The starting design was a 94-residue minibinder built from helices and strands, and modelling could not place it reliably on its target, a glutaredoxin domain-containing protein from Clostridia. All structures and changes in binding described here were computed, and none was checked by experiment.

Target sequence: MDLINKFLGQEINITIYTSDTCTDCQAAKRFFSERGIDVNYKNIAEEKNREELKNKHGRMAVPTIIIGDKAILGFVDNKAQIIKLLRL

Starting binder sequence: DEALVLKARKEAAAMKKKVGNPKNYKVIVLFVAKSKLRADRLIDKLGLRIKKLLKDFGRFIYLPYTTEELDSVLEHIRKKKAKRLFVIVLIDNN

Predicted complex (target, then binder):
């Protein structure tokens, strides 16, 4: 994943499934926001997002972070891995 | 830390004088340290203060790199030949 290319106009998709009561989700939102990294957030309060998470990714828990083809469960415990995947 | 913020302030001010419309410029701020984790901590520590210096520019991104990665990253950016790009390099030698 090359964030320089994304920032300069080449598309890189980051999707995070979240809920309103998830503190680890809020940590993720702060991390990406502070660094100017665009993320597509999908709140599982909406049933379509909950069904997508279950059916497409086999997951029921949040945050689930999708970077390319990789699905990562949890933000704080996986921060080093996420930094590496995003070439941060 | 005060030295890095001062460097960013001077470079942002110089760039605003140099260009006609700083809002048209995207900004990359490279935070460079001995390790990726140290560079990321600099973003946590200084990011809000640096963001205030960039208020008159367009979109920005903060990226942490190691000292060893710096030349490679700068060459990668240069090869993109992006228009209206402003790059600030903040190096922590500690």
């Amino acid at each position: 994943m090359d964030l320089i290319n994304k920032f300069l106009g080449q598309e890189i998709n980051i999707t995070i499934y979240t809920s309103d009561t998830c503190t680890d989700c809020q940590a993720a939102k702060r991390f990406f926001s502070e660094r100017g990294i665009d993320v597509n957030y999908k709140n599982i309060a909406e049933e379509k997002n909950r069904e997508e998470l279950k059916n497409k990714h086999g997951r029921m828990a949040v945050p689930t972070i999708i970077i390319g083809d990789k699905a990562i469960l949890g933000f704080v415990d996986n921060k080093a891995q996420i930094i590496k995947l995003l070439r941060l | 830390d005060e030295a890095l913020v001062l460097k960013a302030r001077k470079e942002a001010a110089a760039m605003k004088k140099k260009v006609g419309n700083p809002k048209n410029y995207k900004v990359i701020v490279l935070f460079v340290a001995k390790s990726k984790l140290r560079a990321d901590r600099l973003i946590d520590k200084l990011g809000l203060r640096i963001k205030k210096l960039l208020k008159d520019f367009g979109r920005f991104i903060y990226l942490p790199y190691t000292t060893e990665e710096l030349d490679s990253v700068l060459e990668h950016i240069r090869k993109k030949k992006a228009k209206r790009l402003f790059v600030i390099v903040l190096i922590d030698n500690n």

Each variant was made from, and compared with, the best design up to that point, called the parent sequence.

## Variant 1: L85V

In this binder, L85V was predicted to leave binding about the same. With either leucine or the smaller valine at this position in strand 3, the binder found no settled position on the target. The starting design remained the parent sequence.

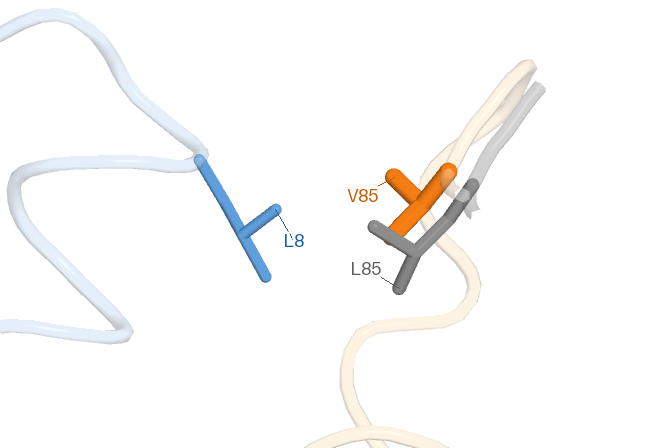
L85V is shown near target L8, with the old side chain in gray, the new one in orange and the target in blue. The close-ups each come from a single predicted structure, whose polar contacts are dashed; some don't hold up in repeat predictions, and the text doesn't count them.

## Variant 2: Y62I

Introducing Y62I greatly raised the binder's predicted affinity. With tyrosine at this strand 2 position the placement had been uncertain; with isoleucine the binder docked, and the backbone of I62 hydrogen-bonded to the backbone of target R35. A compact, β-branched side chain may have helped the strand lie close enough to make that bond. Y62I was carried forward.

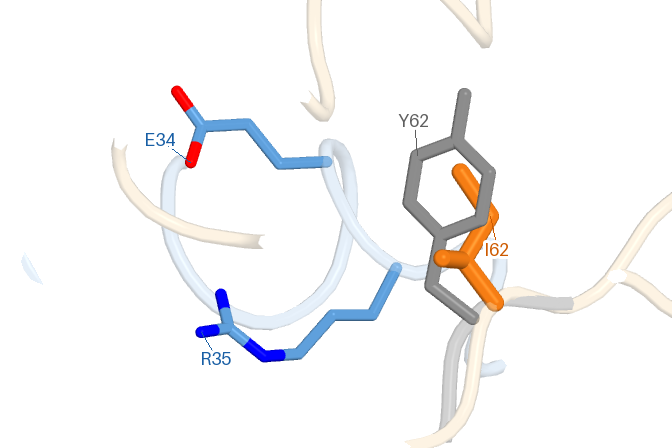
Y62I is shown with target E34 and R35.

## Variant 3: I61A

Against the target, the I61A variant was predicted to perform far worse than the parent sequence. Binder I61, in strand 2, had rested against target F7 and I37, and with alanine the complex was no longer well defined. A methyl group was probably too small to cover this hydrophobic patch.

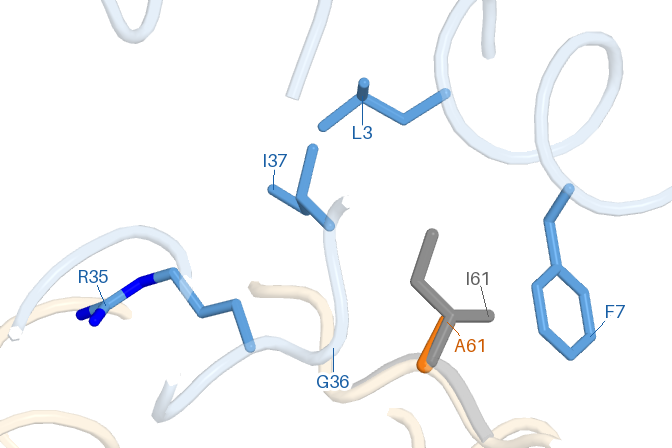
I61A is shown among target L3, F7, R35, G36 and I37.

## Variant 4: V73F

The V73F variant seemed, in the models, to bind about as strongly as the parent sequence. In helix 3, valine had only grazed target I4, whereas phenylalanine packed against it. Binder I28 also gained contact with target I4, and binder I61 with target L3. However, binder L63 and Y65 came away from target L3 and I4, respectively, and binder H76 lost its hydrogen bond to target D2. Gains and losses may have cancelled, and V73 was kept.

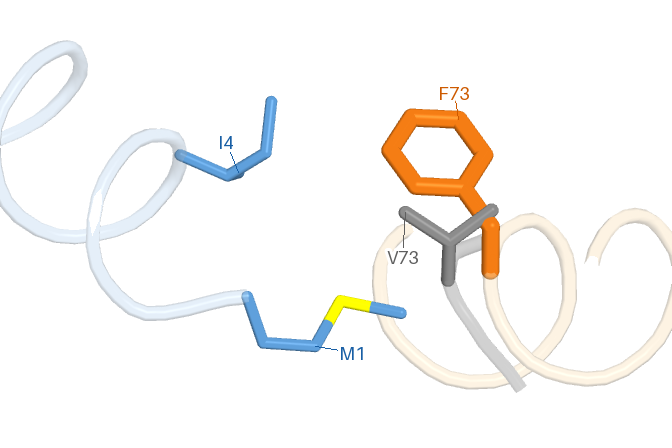
V73F is shown beside target M1 and I4.

## Variant 5: I62Q

In this binder, I62Q sharply reduced predicted binding. The docked arrangement, with its backbone hydrogen bond to target R35, gave way to an uncertain one. Neither glutamine nor tyrosine is β-branched, so isoleucine's shape and strand preference may have been what supported that bond.

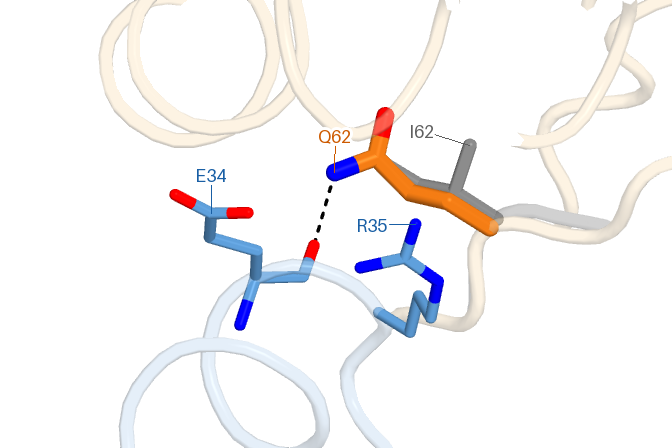
I62Q is shown with target E34 and R35.

## Variant 6: R59N

Introducing R59N greatly lowered the computed affinity. Binder R59, in strand 2, had lain against target F7 and formed a salt bridge with target D38; with asparagine, the binder could not be placed reliably. The short, neutral side chain presumably lacked both the reach and the charge for this site.

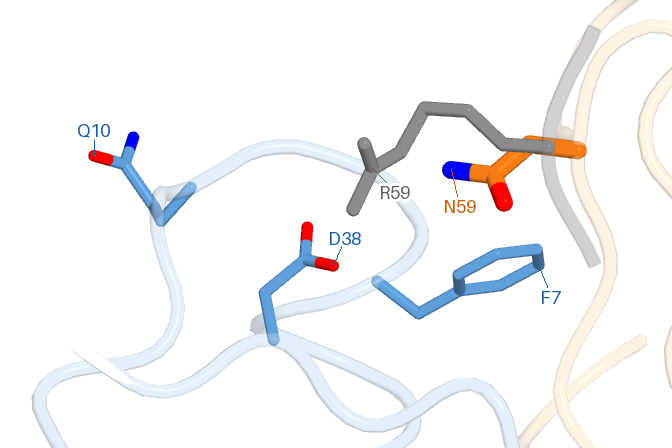
R59N is shown near target F7, Q10 and D38.

## Variant 7: L85A

Against the target, the L85A variant was predicted to perform on par with the parent sequence. Leucine in strand 3 had packed against target L8, which alanine hardly reached. Binder I28 picked up contact with L8, perhaps making up the difference. The substitution was not kept.

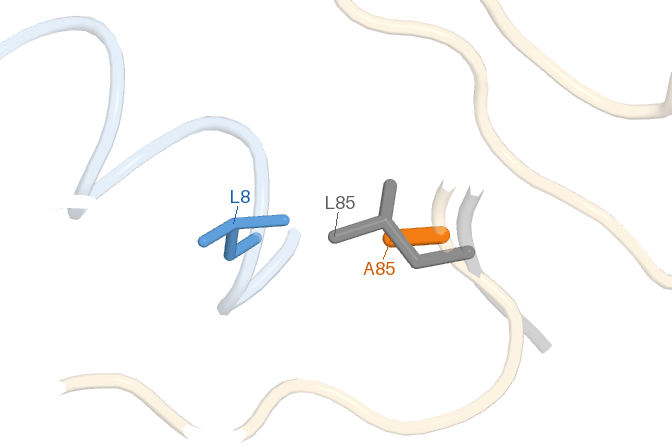
L85A is shown beside target L8.

## Variant 8: I61T

The I61T variant appeared in the models to bind less strongly than the parent sequence. Threonine kept the contact with target F7 and added a hydrogen bond to the backbone of target R35, but lost target I37. The polar bond apparently did not repay the lost hydrophobic packing.

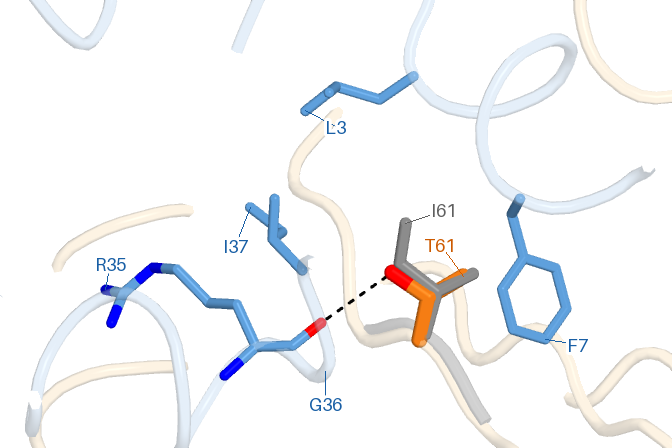
I61T is shown among target L3, F7, R35, G36 and I37.

## Variant 9: E68G

In this binder, E68G boosted predicted binding. Neither glutamate nor glycine at this helix 3 position touched the target consistently. Elsewhere, binder K26 gained packing against target L8, while binder Y65 lost contact with target I4. These shifts did not clearly explain the improvement. E68G joined Y62I in the parent sequence.

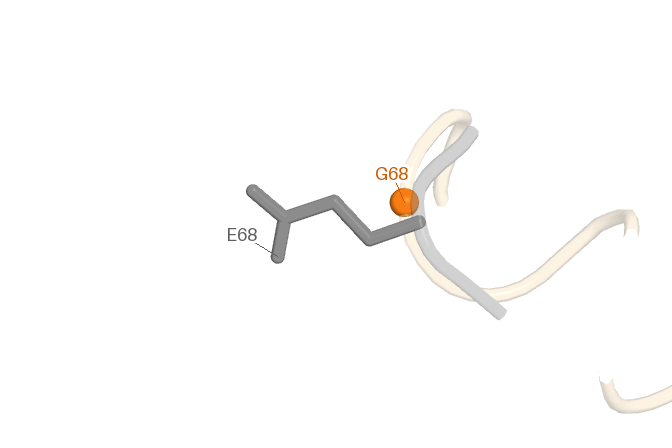
E68G is shown, with no target residue close enough to draw.

## Variant 10: L48S

Introducing L48S left the predicted affinity about where it was. Neither leucine nor serine at this helix 2 position made a lasting contact with the target, which may be why a small polar residue was tolerated. The parent sequence kept L48.

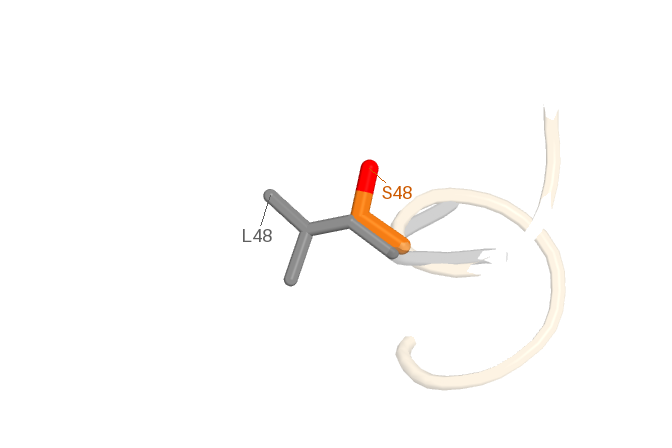
L48S is shown, with no target residue near enough to include.

## Variant 11: I61V

Against the target, the I61V variant was predicted to perform far worse than the parent sequence. Valine, just one carbon smaller, still met target F7 but no longer reached I37. Binder K26 and R59 also lost their packing against target L8 and Q10, respectively, although binder H76 gained a hydrogen bond to target N5. Together with the alanine and threonine results, this suggested that the site needed the full nonpolar length of isoleucine.

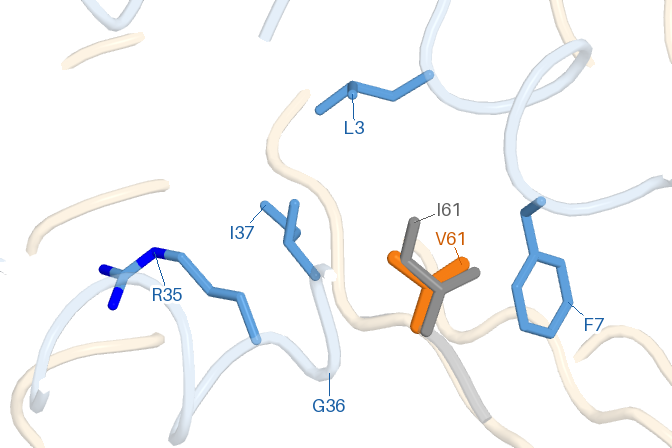
I61V is shown among target L3, F7, R35, G36 and I37.

## Variant 12: R59K

The R59K variant seemed, by computation, to bind much less strongly than the parent sequence. Lysine preserved the salt bridge with target D38 and the packing against F7, but lost arginine's hydrogen bond to the F7 backbone and its contact with target Q10. Binder K26 bonded to that backbone instead and stopped packing against target L8. Positive charge alone was apparently insufficient; arginine's broad guanidinium group can engage several partners at once.

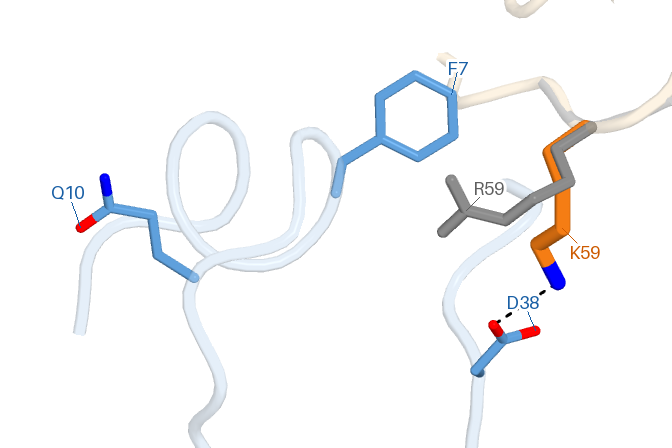
R59K is shown near target F7, Q10 and D38.

## Variant 13: F60Y

In this binder, F60Y reduced predicted binding. Both rings at this strand 2 position lay against target G36, and the tyrosine added a hydrogen bond to the backbone of target S33. The contacts did not account for the decline, though the cost of removing water from the hydroxyl may have contributed.

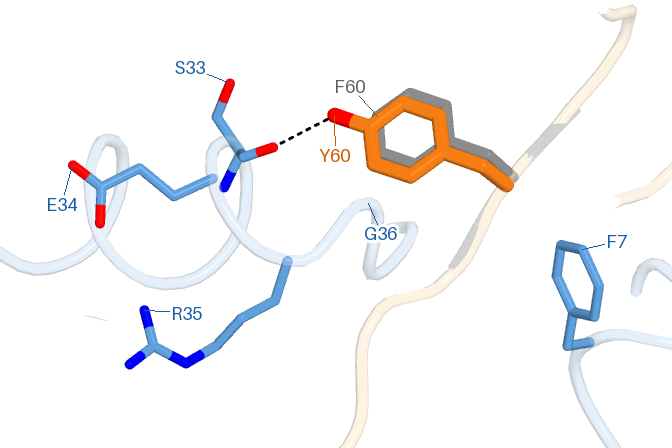
F60Y is shown with target F7, S33, E34, R35 and G36.

## Variant 14: V27L

Introducing V27L greatly lowered the modelled affinity. Both side chains at this strand 1 position made only marginal contact with target F7, but the neighbouring binder K26 lost its packing against target L8. Leucine may have disturbed the binder's own fold, since the interface change seemed small for so large a drop.

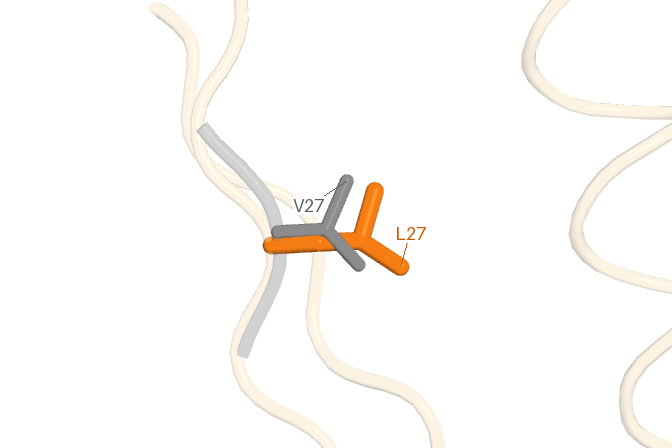
V27L is shown, with no target residue close enough to draw.

## Variant 15: D40Y

Against the target, the D40Y variant was predicted to perform far worse than the parent sequence. Binder D40, in helix 2, had held target R35 through a salt bridge and a hydrogen bond from its own backbone. With tyrosine, no dependable docking remained. Losing the negative charge, adding a bulky ring, or both probably disrupted this pairing.

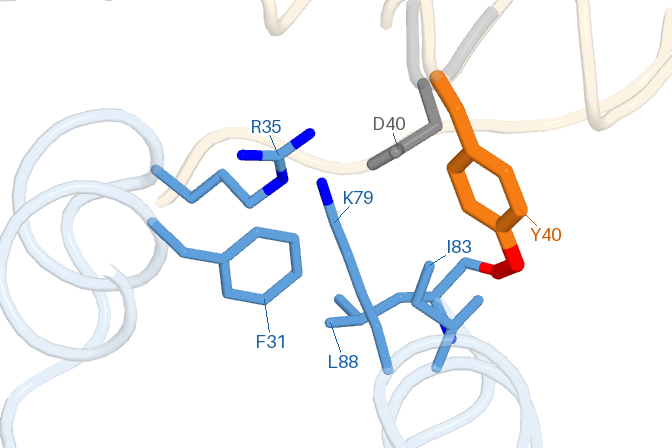
D40Y is shown among target F31, R35, K79, I83 and L88.

## Variant 16: K36M

The K36M variant appeared in the models to bind much more strongly than the parent sequence. Lysine in helix 2 had touched the target's terminal L88 and hydrogen-bonded to its backbone. Methionine instead settled against target A80, I83, K84 and R87. A flexible, uncharged side chain plausibly suited this helical surface, where a lysine would face other positive charges.

Elsewhere, binder K26 exchanged its packing against target L8 for contact with Q10 and hydrogen bonds to the backbones of F7 and L8. Binder L63 and P64 lost contact with target L3 and L88, respectively. K36M was carried forward.

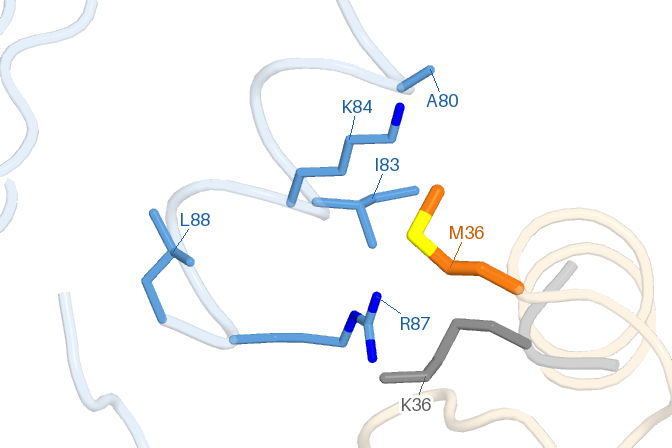
K36M is shown with target A80, I83, K84, R87 and L88.

## The resulting design

The best design overall was Y62I+E68G+K36M. It was predicted to bind far better than the starting design and had a well-defined modelled interface.

Final binder sequence: DEALVLKARKEAAAMKKKVGNPKNYKVIVLFVAKSMLRADRLIDKLGLRIKKLLKDFGRFIILPYTTGELDSVLEHIRKKKAKRLFVIVLIDNN

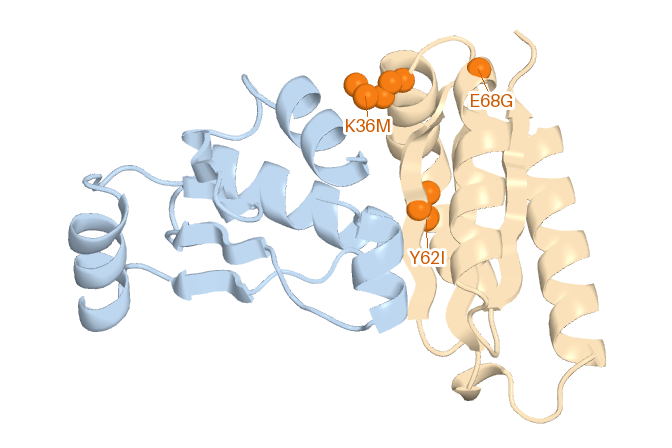
The whole final complex is shown with the target in pale blue, the binder in pale orange and the side chains that differ from the start as orange spheres.

## What the target wants from a binder

The predictions favored a binder strand laid along target R35 to D38 and across F7. On that strand they preferred arginine at 59 to pair with target D38, phenylalanine at 60 over target G36, isoleucine at 61 to span target F7 and I37, and isoleucine at 62, whose backbone bonded to target R35. In binder helix 2, they favored aspartate at 40, facing target R35 and K79, and methionine at 36 against the target helix bearing I83. Away from the interface, glycine was preferred to glutamate at binder position 68, for no clear reason.

Binder positions 73 and 85, near target I4 and L8, tolerated the changes in hydrophobic size that were tried. The predictions argued against shortening binder I61, placing tyrosine or glutamine at 62, replacing R59 even with lysine, putting tyrosine at 40 or 60, and enlarging V27 to leucine.